The target was a serine protease from Nocardia, possibly a single domain of it.

Target sequence: MAEPVPTREQARQLLARVFGPSTAFSILESNHGWICREMRPQETRPRTGPPTNLGMGSYVVNKHTGVITAHSSMGLEAIGKEFDQTTEAGLPPQGYQVYPKQRRIHLTRVFEDPNTIIYRVHLTFLANPDSPGITQDVEITKNPIRHRPTDRVSGVATSWAYAQSRSTGTWPAEGTIEQ

Starting minibinder: MTKEELVEKLNKAFDELYGDNIPELKPAMINEEDEDTVLVADASGQYIFKVKISEAEAFLEWYEEQ

Predicted starting complex, target first:
């Protein structure tokens, strides 16, 4: 259950709980949120480079609700300004909610050859268990990696399956993602 | 360069920079919906960012000079 996060240290603790204790963040304060940029371990990475945040996320922890949203890789001050403006206007937060978790994505492999893999993907919503959910087939081309359909759930499933294949050497037969 | 070449180079760069320390490293991917972007996951894999071609190319220029 999400709760208010009035201090920077509480935000750090929540981020560690949600993303894992080894994930480091730089944190900028706005009026209504903690604006967080994911940092990779410094001792094994180059210290300089124009887009050191590529492949890294930017997140907002809402001070009042504890809800965390993911945002595009624009500057932290710009994210904070937008977030404060939408919050003060009483509008829903911009970005994609990553905490609390909202949905469950279940994958079952239904086809694989050297160039292609197809997963049957079933999406359900954790807050509304009576919802019927959505089933669709996701076709992944392996090299260079791409997926169809192009919706965000298909992208998450593809990214997860690829990471499993890289880690184990084999594309998974099935799996479950909660996000 | 082509979008396919861009994605291949991005994934090679990610492997070389991060792969020893992040065994479940997520890939850059072709964005079939939008010719002007590629897709890159955050480290958690919970959000897939659209990244402009120019930003991805700037990253590769930096990487290739390392």
């Amino acid at each position: 259950m999400a709760e208010p996060v009035p201090t920077r240290e509480q935000a750090r603790q929540l981020l560690a709980r949600v993303f894992g204790p080894s994930t480091a963040f730089s944190i900028l304060e706005s009026n209504h949120g903690w604006i967080c940029r994911e940092m990779r371990p410094q001792e094994t990475r180059p210290r300089t480079g124009p887009p050191t945040n590529l492949g890294m996320g930017s997140y907002v922890v809402n001070k009042h609700t504890g809800v965390i949203t993911a945002h595009s890789s624009m500057g932290l001050e710009a994210i904070g300004k937008e977030f404060d403006q939408t919050t003060e206007a009483g509008l829903p937060p911009q970005g994609y909610q990553v905490y609390p978790k909202q949905r469950r994505i279940h994958l079952t492999r239904v086809f694989e050859d050297p160039n292609t893999i197809i997963y049957r993907v079933h999406l359900t919503f954790l807050a509304n268990p009576d919802s019927p959910g959505i089933t669709q087939d996701v076709e992944i081309t392996k090299n260079p990696i791409r997926h169809r359909p192009t919706d965000r759930v298909s992208g998450v499933a593809t990214s997860w399956a690829y990471a499993q294949s890289r880690s184990t050497g084999t594309w998974p037969a099935e799996g479950t993602i909660e996000q | 360069m082509t979008k396919e070449e861009l994605v291949e180079k991005l994934n090679k760069a990610f492997d070389e920079l991060y792969g020893d320390n992040i065994p479940e490293l997520k890939p850059a991917m072709i964005n079939e919906e939008d010719e002007d972007t590629v897709l890159v996951a955050d480290a958690s894999g919970q959000y897939i960012f659209k990244v402009k071609i120019s930003e991805a190319e700037a990253f590769l220029e930096w990487y290739e000079e390392q």

All structures and binding outcomes here were predicted by computation, and none was measured in an assay.

The first trial put glutamine in place of the binder's Gly19. In terms of predicted binding, this was neither a gain nor a loss. The loop glycine had only grazed target Arg166 and glutamine found no lasting partner, so the starting design remained the baseline.

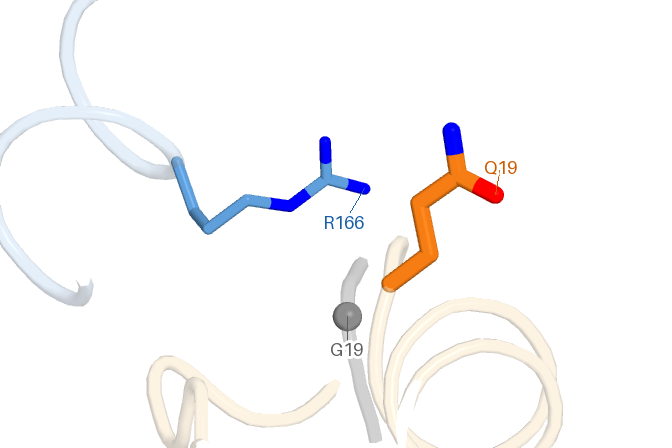
Glutamine in place of Gly19 near target Arg166, with the old side chain gray, the new one orange and target residues blue. In every panel, a dashed line is a polar contact in that particular model; some don't hold up in repeat predictions, and the text doesn't count them.

Next came aspartate in place of both Glu4 and Glu32, threonine in place of Ile22 and serine in place of Ile30. Due to these edits, the modelled interaction was undermined. Asp4 kept its predecessor's contacts, but Thr22 left target Arg40, and Asp32 lost the salt bridge to target Arg148. Ser30 hydrogen-bonded to target Arg146 but gave up isoleucine's packing and its backbone bond to target Ile145. No single edit could be blamed.

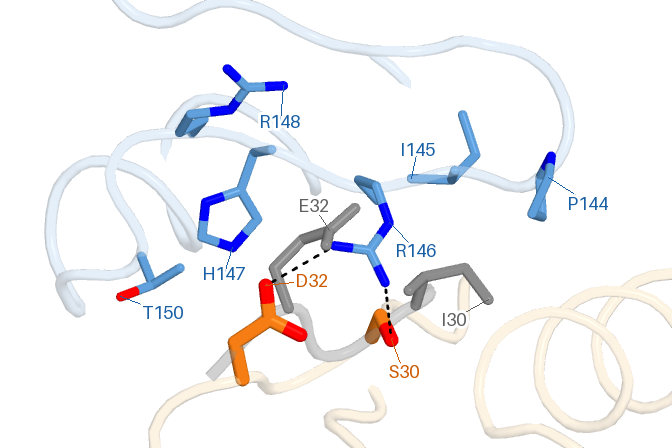
Aspartate in place of Glu32 and serine in place of Ile30, beside target residues Pro144 to Arg148 and Thr150.

The thing to know about phenylalanine in place of Glu32 was that it weakened the predicted interaction. This loop glutamate had formed salt bridges with target Arg146 and Arg148. The uncharged ring held no steady contact and the binder shifted, which suggested that charge pairing had helped anchor it.

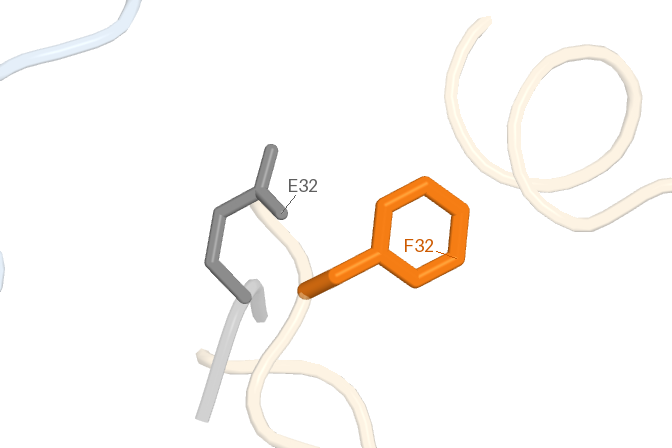
Phenylalanine in place of Glu32, with the old binder laid onto the new pose.

Once proline was put in place of Lys50, the computed interaction was strengthened. Lysine, in the binder's second strand, had no steady partner, whereas proline packed against target His71, Ser72 and Tyr96. Its compact, nonpolar ring probably fitted that surface better than a long charged chain. The binder also moved: its Glu4 left target Pro144 and Arg146, while its Asn11 hydrogen-bonded to the backbone of target Ile145. This design became the baseline.

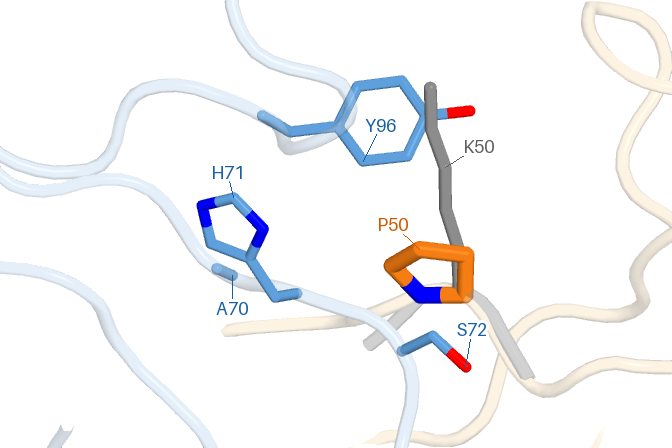
Proline in place of Lys50 beside target Ala70, His71, Ser72 and Tyr96, with the old binder laid onto the new pose.

With leucine in place of Ile48, the predicted grip on the target was tighter than before. On the same strand, isoleucine had lain against target Arg152 and Val156. Leucine met Gly155 and Val156 of that helix, while the binder's Leu39 picked up target Arg152. Branching farther from the backbone may have let leucine reach the space that glycine leaves on a helix face. The edit joined Pro50 in the baseline.

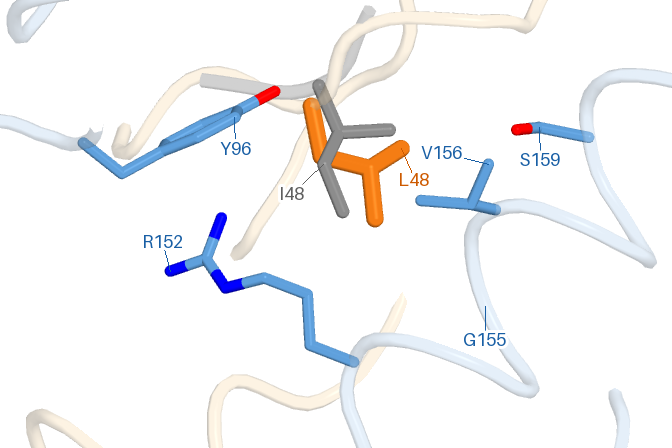
Leucine in place of Ile48, near target Tyr96, Arg152, Gly155, Val156 and Ser159.

The following trial put glycine in place of Ile22. In terms of predicted binding, it was a large step backward. Isoleucine had only brushed target Arg45, and glycine only brushed target Arg166, so the contacts did not explain the loss. The side chain may have supported the binder's own loop.

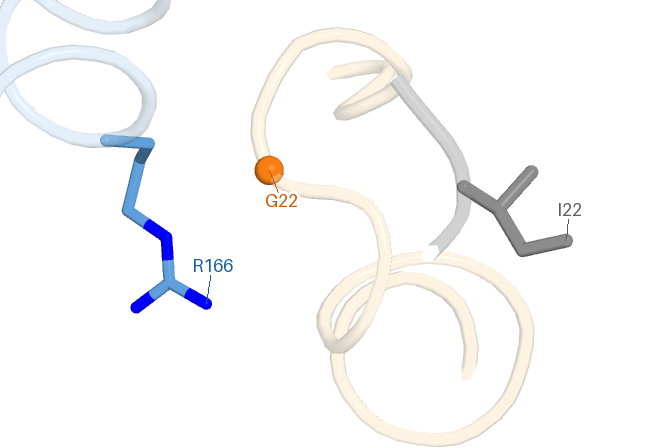
Glycine in place of Ile22 near target Arg166, with the old binder laid onto the new pose.

Another trial combined leucine in place of Glu24, threonine in place of Leu25, arginine in place of Gly45 and lysine in place of Pro50. Due to these edits, the modelled interaction was severely undermined. Leu24 left target Arg40, Thr25 made little contact, and Lys50 gave up proline's packing as the binder shifted. Gly45 had made backbone hydrogen bonds with target Ser159 and Trp160, whereas arginine merely rested on target Ala163. A bulky side chain plausibly prevented that close approach, though it was not tested alone.

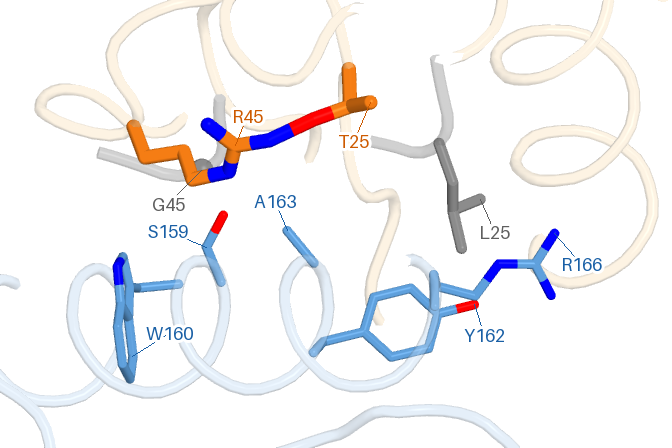
Arginine in place of Gly45 and threonine in place of Leu25, near target Ser159, Trp160, Tyr162, Ala163 and Arg166.

The thing to know about proline in place of Ile22 was that it greatly weakened the predicted interaction. The faint contact with target Arg45 vanished, and the binder's Asn11 lost hold of target Ile145. Since flexible glycine and rigid proline both fared badly here, isoleucine may have maintained a loop shape that neither could reproduce.

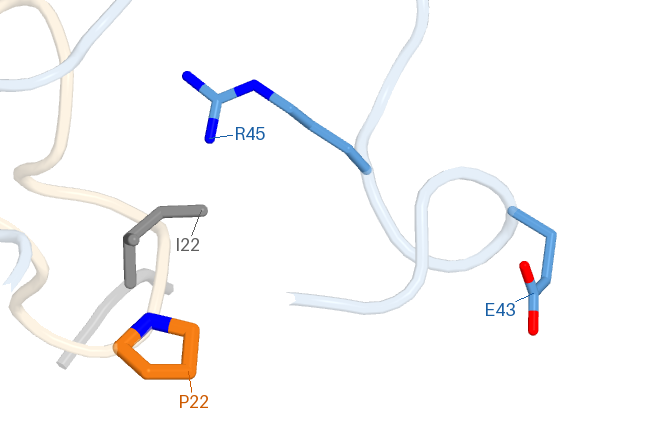
Proline in place of Ile22, near target Glu43 and Arg45.

Once phenylalanine was put in place of Leu39, the computed interaction was preserved at about the baseline level. The larger side chain, in the first strand, kept target Arg152 and also reached target Tyr96, but the binder's Asp15 lost its salt bridge to target Arg166. These changes may have cancelled, and the edit was not kept.

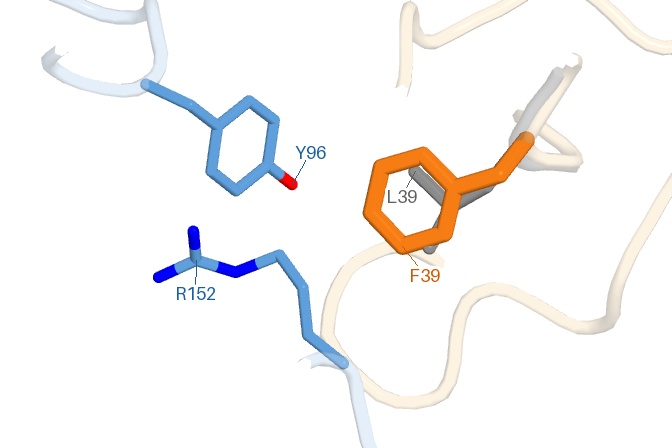
Phenylalanine in place of Leu39, beside target Tyr96 and Arg152.

With glycine in place of Ala43, the predicted grip was no tighter or looser than before. Both loop residues only skimmed target Ala163, so the methyl group apparently contributed little. The baseline stood.

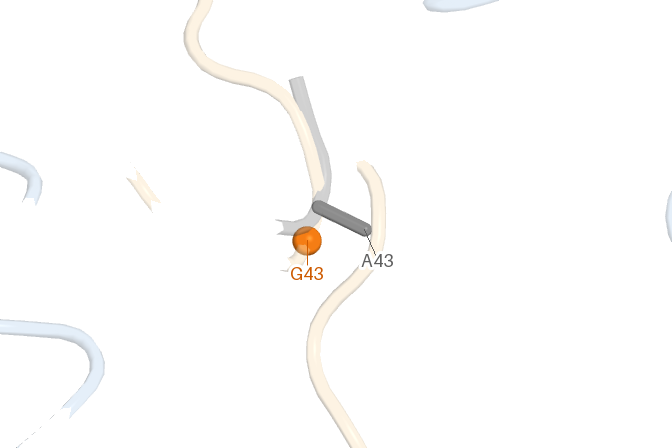
Glycine in place of Ala43, with no target residue close enough to draw.

Next were aspartate in place of Leu17, asparagine in place of Glu32, tryptophan in place of Tyr47 and leucine in place of Val51. In terms of predicted binding, the set was a step backward. Position 17 stayed off the target, Asn32 kept the hydrogen bond to target Thr150, and Leu51 still met target Leu54. Trp47 retained target Val98 and added target Gln179. These contacts did not account for the decline, though a charge at position 17 might have unsettled the binder's first helix.

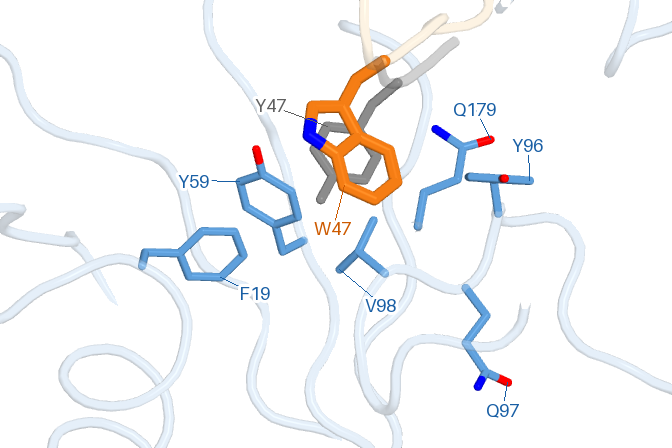
Tryptophan in place of Tyr47, near target Phe19, Tyr59, Tyr96, Gln97, Val98 and Gln179.

A further trial put serine in place of Asn11, lysine in place of Leu25, and arginine in place of both Glu32 and Ser44. Due to these edits, the modelled interaction was badly undermined. The shorter Ser11 lost the hydrogen bond to target Ile145, and Arg32 exchanged its bond to target Thr150 for a position near the like-charged target Arg146. Positions 25 and 44 made little or no contact before or after. The binder shifted, and both the lost bonds and charge repulsion may have contributed.

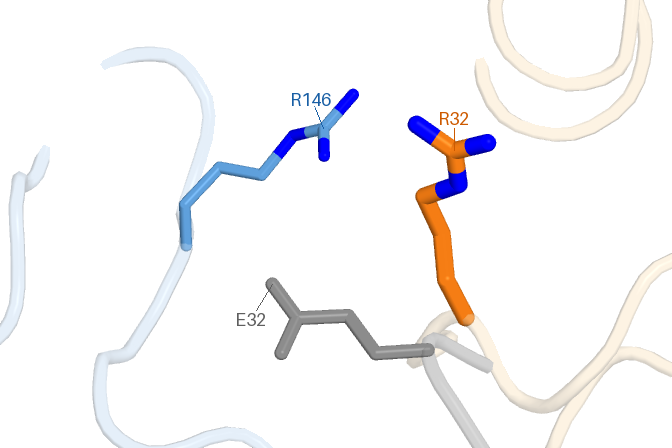
Arginine in place of Glu32 near target Arg146, with the old binder laid onto the new pose.

The thing to know about glutamate in place of Asp20 was that it left the predicted interaction essentially alone. Neither acidic residue engaged the target steadily from this loop, and the baseline was unchanged.

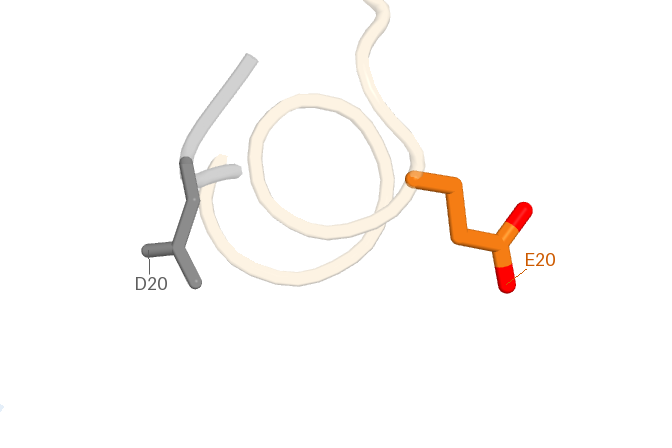
Glutamate in place of Asp20, with the old binder laid onto the new pose.

Once glutamate was put in place of Tyr47, the computed interaction was undermined. Both loop residues packed on target Val98, but a carboxylate was probably a poor match for that nonpolar side chain. The binder's Glu33 and Leu39 also lost contact with target Arg152.

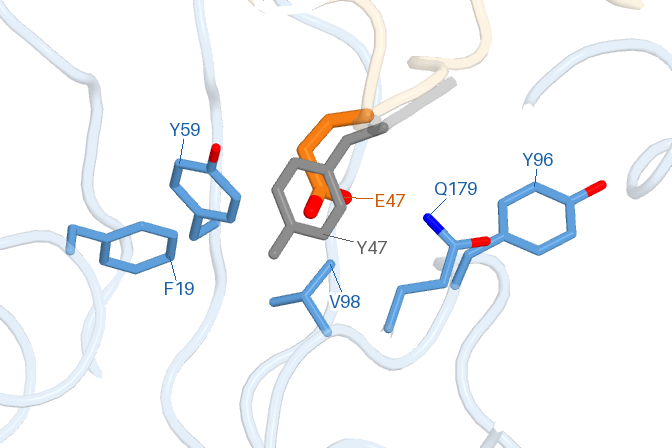
Glutamate in place of Tyr47, near target Phe19, Tyr59, Tyr96, Val98 and Gln179.

Then came methionine in place of Leu25, phenylalanine in place of Leu39, valine in place of Tyr47 and glutamate in place of Ala58. This variant's predicted grip was tighter than before. Where leucine had lacked a steady partner, flexible Met25 packed against target Tyr162 and Arg166. Phe39 again spanned target Tyr96 and Arg152, Val47 kept a nonpolar contact with target Val98, and Glu58 grazed target Pro51. Phe39 had been neutral alone and the others were never isolated, so the credit went to the set, which was carried forward.

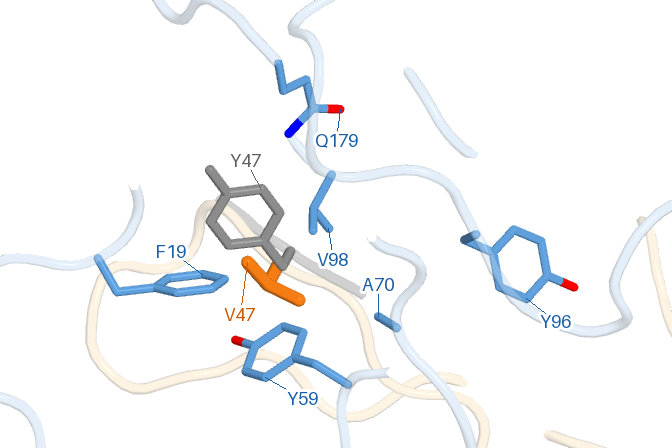
Valine in place of Tyr47, near target Phe19, Tyr59, Ala70, Tyr96, Val98 and Gln179.

That design was the best overall, predicted to bind far better than the start and with a confidently modelled interface. It carried Met25, Phe39, Val47, Leu48, Pro50 and Glu58.

Final sequence: MTKEELVEKLNKAFDELYGDNIPEMKPAMINEEDEDTVFVADASGQVLFPVKISEAEEFLEWYEEQ

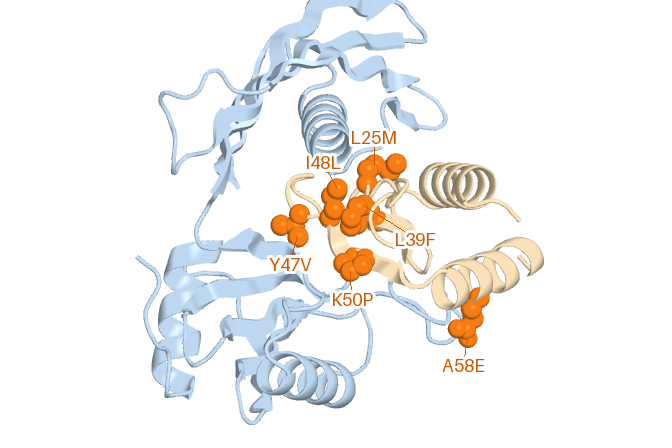
The final complex, with the target pale blue, the binder pale orange and side chains that differ from the start as orange spheres.

The predictions favored close nonpolar packing from the binder's second strand, with proline at 50 against target His71, Ser72 and Tyr96, and leucine at 48 against target Gly155 and Val156. Binder Phe14, Val51, Phe59 and Trp62 covered the target loop from Gly49 to Leu54, though none was tested alone. Methionine at 25 and an uncharged residue at 47 appeared to suit the adjoining surfaces, and either leucine or phenylalanine served at 39.

Among polar contacts, the favored design kept binder Asn11 and Gly45 for hydrogen bonds to target Ile145, Ser159 and Trp160, and binder Glu32 for one to target Thr150. Its acidic Asp15, Glu24 and Glu33 paired with target Arg166, Arg40 and Arg152, respectively. The predictions argued against glycine or proline at binder position 22, phenylalanine at 32 and glutamate at 47. Less certainly, because these came only in combination, they also disfavored arginine at 32 or 45 and serine at 11.